The target is the energy transducer TonB from Capnocytophaga, possibly just one domain of it, and the binder is a 113-residue nanobody.

Target sequence: MKKYILILLTLLFVGFSYAQTEDKKEKTLEELIPPQFKECENINIPENKRFVCFKERLDKHVRDTFKYPEKAIKKKIVGRVDITFCINTDGTITTISVKAPHKLLENEAKRIIESLPTLIPAKDKDGKPTEVAITYPINFYLL

Starting nanobody: DVQLVESGGGLVQPGGSLRLSCAASESFFPKSVFAWYRQGPGEQRELVAVIISSGRRDYADSVKGRFTISRDNAKNMVYLLMSNLRPEDTAVYYCNRGFREPWGQGTQVTVSS

Predicted starting complex, target first:
Amino acid sequence: MKKYILILLTLLFVGFSYAQTEDKKEKTLEELIPPQFKECENINIPENKRFVCFKERLDKHVRDTFKYPEKAIKKKIVGRVDITFCINTDGTITTISVKAPHKLLENEAKRIIESLPTLIPAKDKDGKPTEVAITYPINFYLL
Amino acid sequence: DVQLVESGGGLVQPGGSLRLSCAASESFFPKSVFAWYRQGPGEQRELVAVIISSGRRDYADSVKGRFTISRDNAKNMVYLLMSNLRPEDTAVYYCNRGFREPWGQGTQVTVSS
């Protein structure tokens, strides 16, 4: 299982040139309110813990939805898939890219992410909905 | 249903420029993400550039500094300005609202000396 915090920093870089191209950054934007599952909305939790709820629910969605494609099992196709998706200002999901070693794994990763429910979008410091992109790793291994 | 039509491809020498256009069949799309993808011979389709509804943009490393994506919400148009073209930019270019079916016919860009 990969550490998603580092991955999310990389993801913002892909879609919206977050910290990597700058260090010349956006000063006040570091305080974005992360996207949320609706289950996380009614929890009175500190701001830095809200991302933990989001990440836990996202990981749970992937675990609960994951189905190793039967043809990939038979052909012993394994590998890491990095899927990049945008959480839009209305909370809907748009897949931006999928880097996978095989089409069968690409299709499964896409199916998993596109089955997400509509989310509560990220917000900037002024409370205005804003788009964010996330790259999420899904590892396909056979033991 | 939204239909996207790519145009503006052609044959160009290395170092040349082209501007690709993407016309949406629907009149209203200002909240959509748009992206350009490309597929070379025998290759998988890859992301080239993305523009979100706010106008923020990002690019594949291989094209940064050479390509510019833009959008005109009044005309329902997305553009890809390609400068300093290289032979490895040869591909069919596709416009889409993300990495999703269906794909249009695309527009061929050939960079050849």

The site centres on the target's strand from T94 to V98, flanked by C86, a loop carrying E131 and a helix carrying E106 and K110. Numbering runs sequentially along each chain, without an antibody scheme. All structures and effects here are computer predictions, with no experimental confirmation.

At the start, the nanobody's framework Y37 hydrogen-bonds to the backbone of target I96, while its L47 and V50 rest against that residue. CDR2 meets target E131 through I52 and S53. In CDR3, F99 forms a backbone-to-backbone hydrogen bond with target T95 and lies against T95, V98, E106 and K110. Mutations below are always in the nanobody, and the residues they contact are the target's.

The first step combines I52→L, S54→L and D58→L in CDR2, and the result is expected to be a stronger binder. L52 adds C86 to its E131 contact. S54 only grazed E131, whereas L54 sits against T89 and E131 and hydrogen-bonds to the latter through its backbone. L58 just brushes A133. The pose shifts, bringing binder V33 onto T94 and F99 onto I96, though F99 loses its bond to T95. Extra nonpolar contact plausibly helps, but no single mutation can be credited. This becomes the working design.

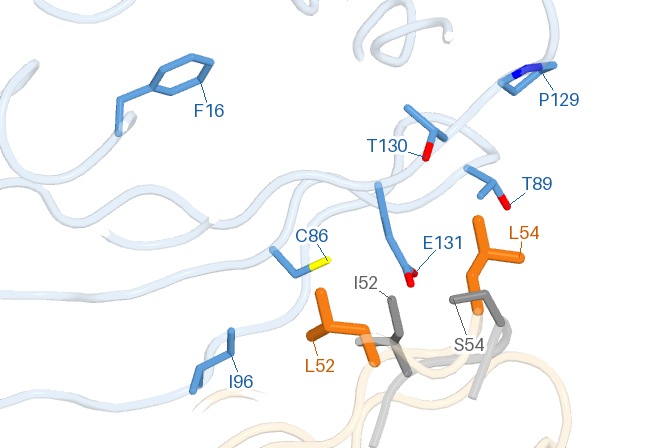
S54→L and I52→L near target C86, T89 and E131, with old side chains gray, new ones orange and target residues blue. The close-ups each come from a single predicted structure, whose polar contacts are dashed; the text counts only contacts that most of the models share.

Next come R56→D and L58→F in CDR2 with R100→F in CDR3, which fall far behind in the prediction. All three positions were marginal contacts. Now the nanobody docks differently, with D56 at K125, F58 along K27 to L32, and F100 against a patch including F54 and Y136. These new contacts apparently cannot replace the original arrangement, and the mutations are dropped.

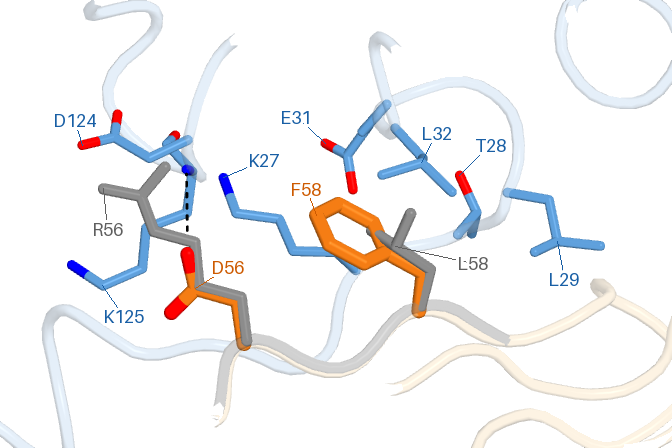
L58→F and R56→D near target K27, L32 and K125, with the old binder laid onto the new pose.

L52→K alone is predicted to be deleterious. Lysine touches C86 and E131 just as leucine does, so the contacts don't explain the loss. It forms no salt bridge with E131, and partly burying an unpaired charge may be costly. L52 stays.

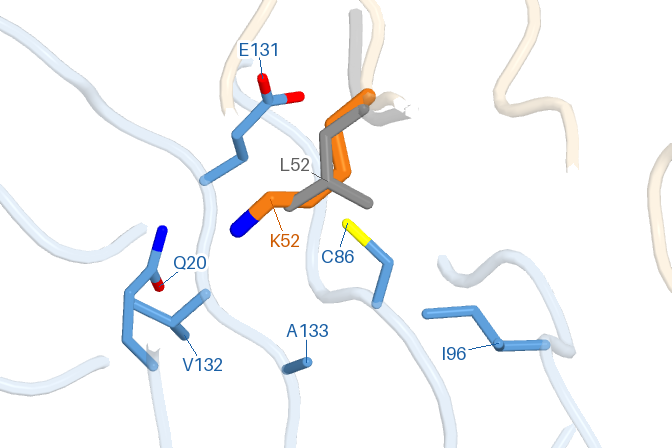
L52→K beside target C86 and E131.

R56→D by itself comes out about level in the prediction. Arginine scarcely reached E131, and aspartate puts a like charge near it in a shifted pose. Tolerating a charge reversal suggests that this position is peripheral. The working design is unchanged.

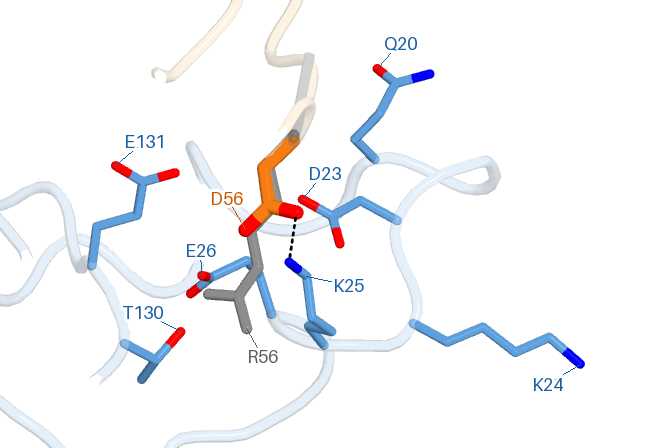
R56→D near target T130 and E131.

With L52→Q, G55→S and Y59→D, all in CDR2, the nanobody is much less likely to bind, by the model. It adopts another pose, where Q52 leaves C86 and E131 to hydrogen-bond with the backbone of A133. Position 55 trades a glancing contact with E131 for one with L29, and 59 remains without a steady partner. Losing the nonpolar residue at 52 may contribute, but all three changed together and none is kept.

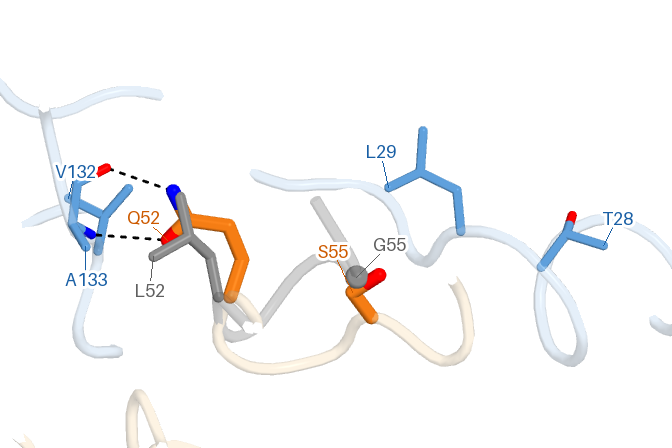
L52→Q and G55→S near target A133 and L29, with the old binder laid onto the new pose.

V33→M in CDR1 is predicted to be beneficial. Valine touched C86 and T94, and the longer, flexible methionine keeps both while reaching I96, probably filling this largely nonpolar patch more completely. Binder F99 gives up I96 and recovers its backbone bond with T95. M33 joins the working design.

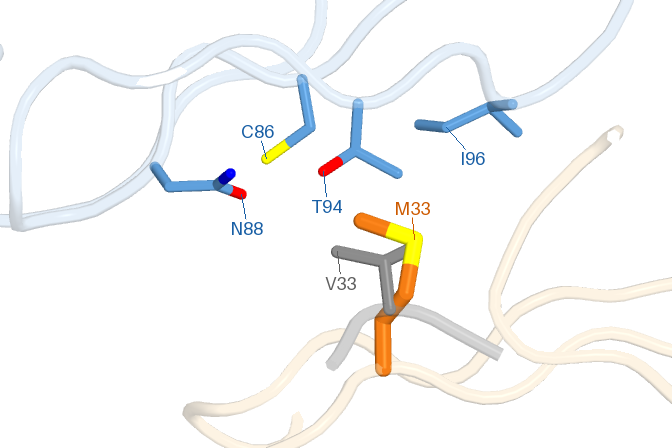
V33→M among target C86, T94 and I96.

For G98→V in CDR3, the predicted effect is neutral. Glycine skimmed T94 and T95, and valine adds only a light touch on I96. As the pose shifts, binder Y37 gains S97 and Q44 gains K99 and A100, but M33 loses I96, and the S53–E131 and F99–T95 hydrogen bonds go. Gains and losses seem to cancel, so G98 is retained.

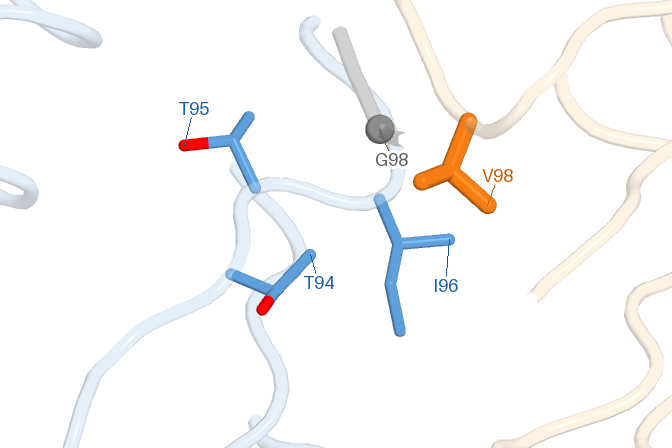
G98→V beside target T94, T95 and I96.

The combination of M33→Y, S53→D and L54→Y is expected to be a far weaker binder. No reliable placement emerges, so there are no new contacts to read. Tyrosines might crowd the spaces that M33 and L54 filled, and D53 might repel E131, but these are guesses. The set is discarded.

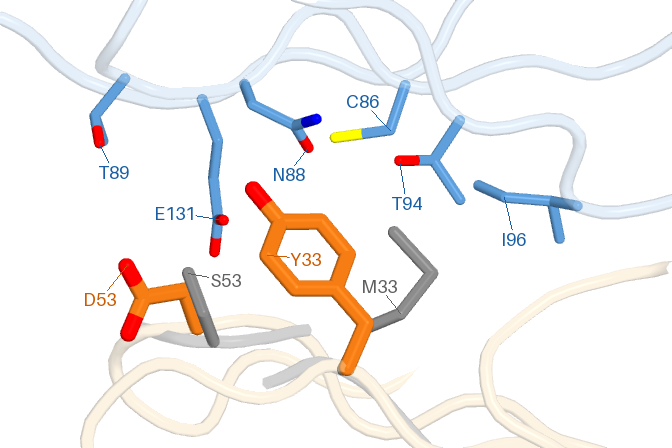
M33→Y and S53→D near target C86, I96 and E131, with the variant laid onto the earlier design's pose.

F99→N on its own comes out far behind in the prediction. Asparagine keeps only a backbone hydrogen bond to K110. The bond with T95 and all the ring's packing disappear, and binder M33 loses C86. A small polar group presumably cannot span the gap from strand to helix, so F99 stays.

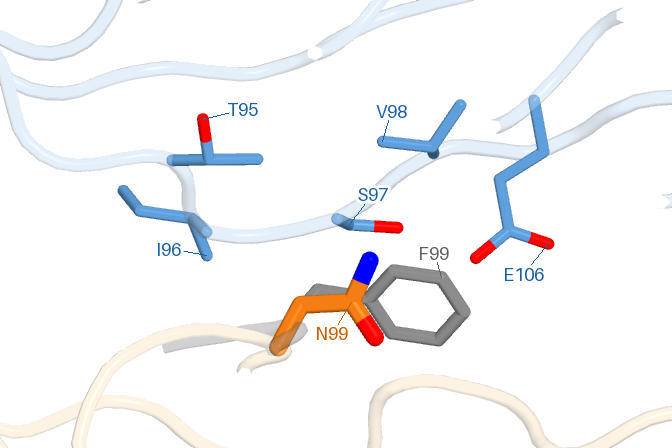
F99→N near target T95, V98 and E106.

S53→R leaves the nanobody about as likely to bind, by the model. Serine's side-chain and backbone hydrogen bonds to E131 give way to one from arginine to T89, and binder L52 regains a contact with C86. The exchange looks even, and it is not adopted.

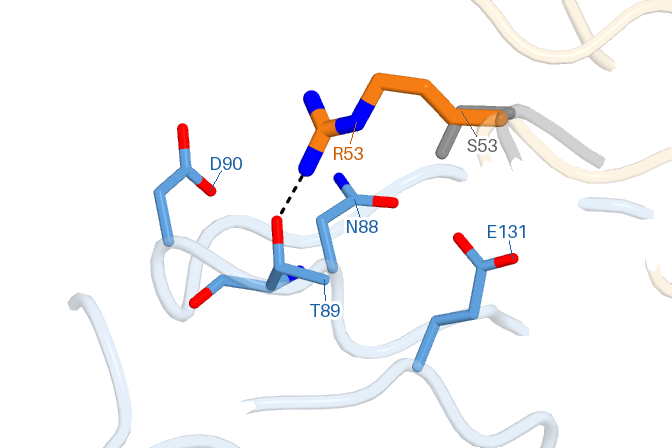
S53→R near target T89 and E131.

Together, M33→V, V50→I and F99→D are expected to give a weaker binder. In a shifted pose, V33 touches C86 and I96 but not T94, and I50 contacts I96 as valine did. D99 makes backbone bonds with T95, I96 and K110, but lacks the ring's packing and brings negative charge close to E106. The backbone bonds may soften the loss, though the effects can't be separated. The working design stands.

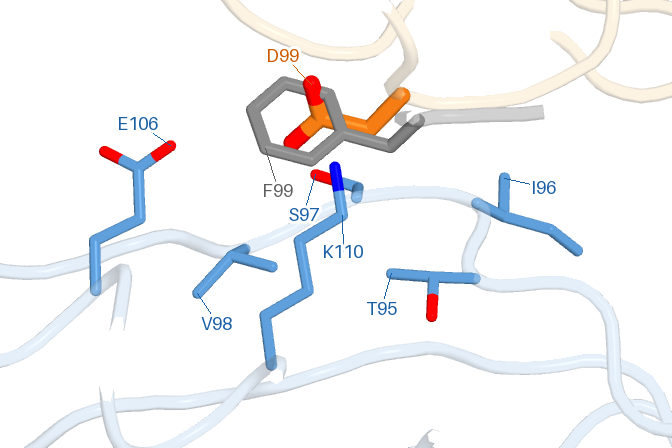
F99→D near target T95, I96, E106 and K110.

Another step joins R56→N, G98→V and F99→N, and it is predicted to be strongly deleterious. N56 gains a hydrogen bond to E131, V98 settles against I96, and N99 bonds to the backbone of T95. However, the pose shifts, the ring's contacts are gone and binder M33 loses I96. Since F99→N alone is predicted to cost heavily, it is the likely cause. Nothing is carried forward.

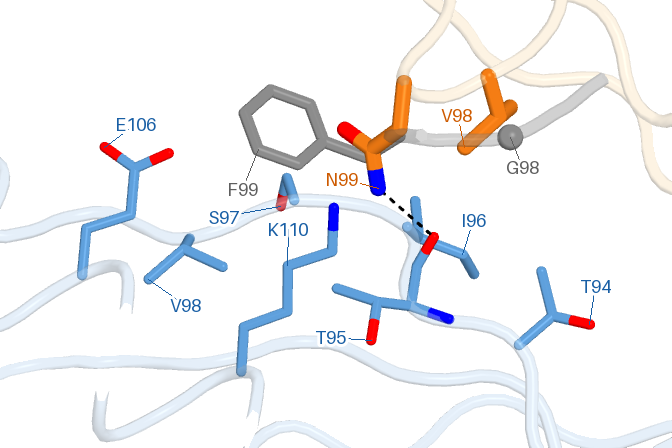
F99→N and G98→V along target T94 to V98.

S53→G is predicted to be neutral. The side-chain hydrogen bond to E131 goes, while the backbone one remains. As with arginine, the serine hydroxyl appears dispensable, but with no gain S53 is left in place.

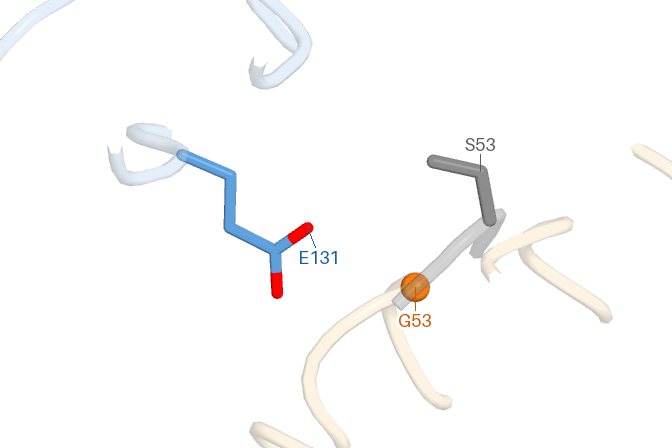
S53→G beside target E131.

F28→I in CDR1, with R56→N and F99→N, makes binding much less likely, by the model. Position 28 has no steady contact either way. N56 again bonds to E131 and binder L52 picks up C86, but N99 holds only K110, M33 loses C86 and V50 loses I96. The added hydrogen bond apparently cannot make up for the ring, and the variant is set aside.

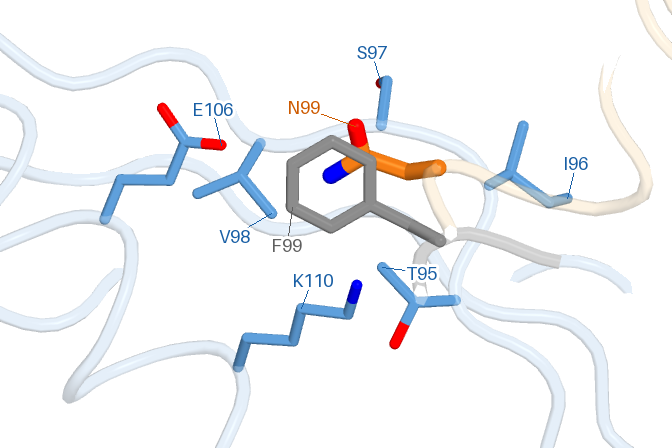
F99→N near target T95, E106 and K110.

V50→P, L52→H and F99→P land far behind in the prediction. The model cannot place this variant with confidence, so contacts offer no explanation. All three replace nonpolar interface residues, and proline both restricts the backbone and lacks an amide hydrogen to donate, which could disturb pairing with T95. None is kept.

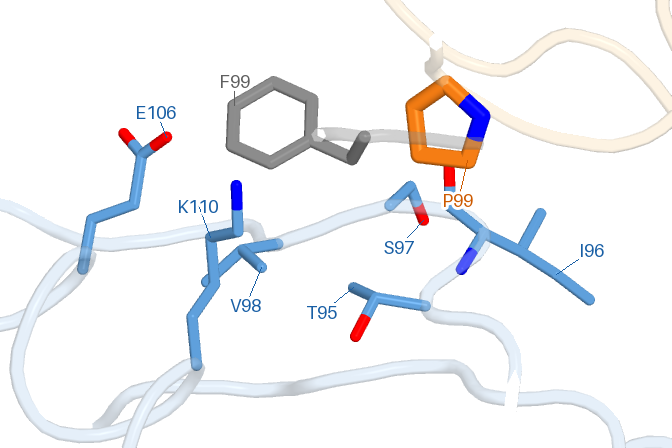
F99→P near target T95, V98 and K110.

F99→L is expected to be a weaker binder, though by less than F99→N. Leucine lies along T95, I96 and S97 but misses V98, E106 and K110. The backbone bond with T95 is lost, as is binder M33's contact with C86. Hydrophobicity seems to help without replacing the ring's reach, so F99 remains.

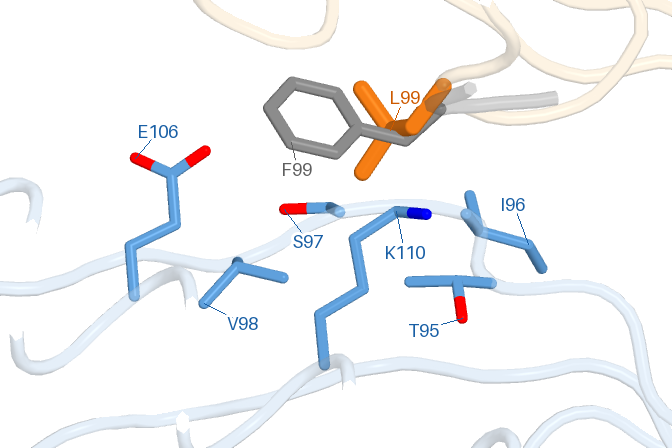
F99→L along target T95, I96 and S97.

The best design overall carries V33→M, I52→L, S54→L and D58→L. It is expected to be a far stronger binder than the start, and its interface is predicted with confidence.

Final nanobody: DVQLVESGGGLVQPGGSLRLSCAASESFFPKSMFAWYRQGPGEQRELVAVILSLGRRLYADSVKGRFTISRDNAKNMVYLLMSNLRPEDTAVYYCNRGFREPWGQGTQVTVSS

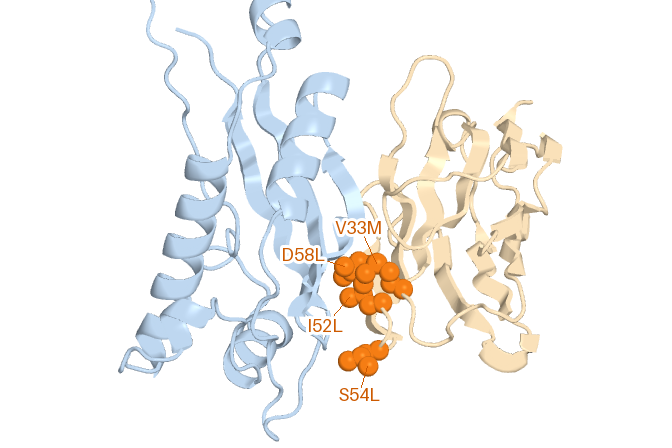
The whole final complex, with the target pale blue, the binder pale orange and side chains that differ from the start as orange spheres.

For this target, the predictions favor nonpolar cover around I96, supported by hydrogen bonds to the strand's backbone. In the binder, that means phenylalanine at 99 reaching from T95 to the helix, methionine at 33 across C86, T94 and I96, and Y37, L47 and V50 gathered at I96. They also favor leucines at 52 and 54 by the E131 loop, although these were only introduced as a group with L58. Positions 53, 56 and 98 tolerate the single changes tried, without gain. The predictions argue against smaller or polar residues at 99 and lysine at 52 and, less certainly because they came in combinations, against tyrosines at 33 and 54 and prolines at 50 and 99.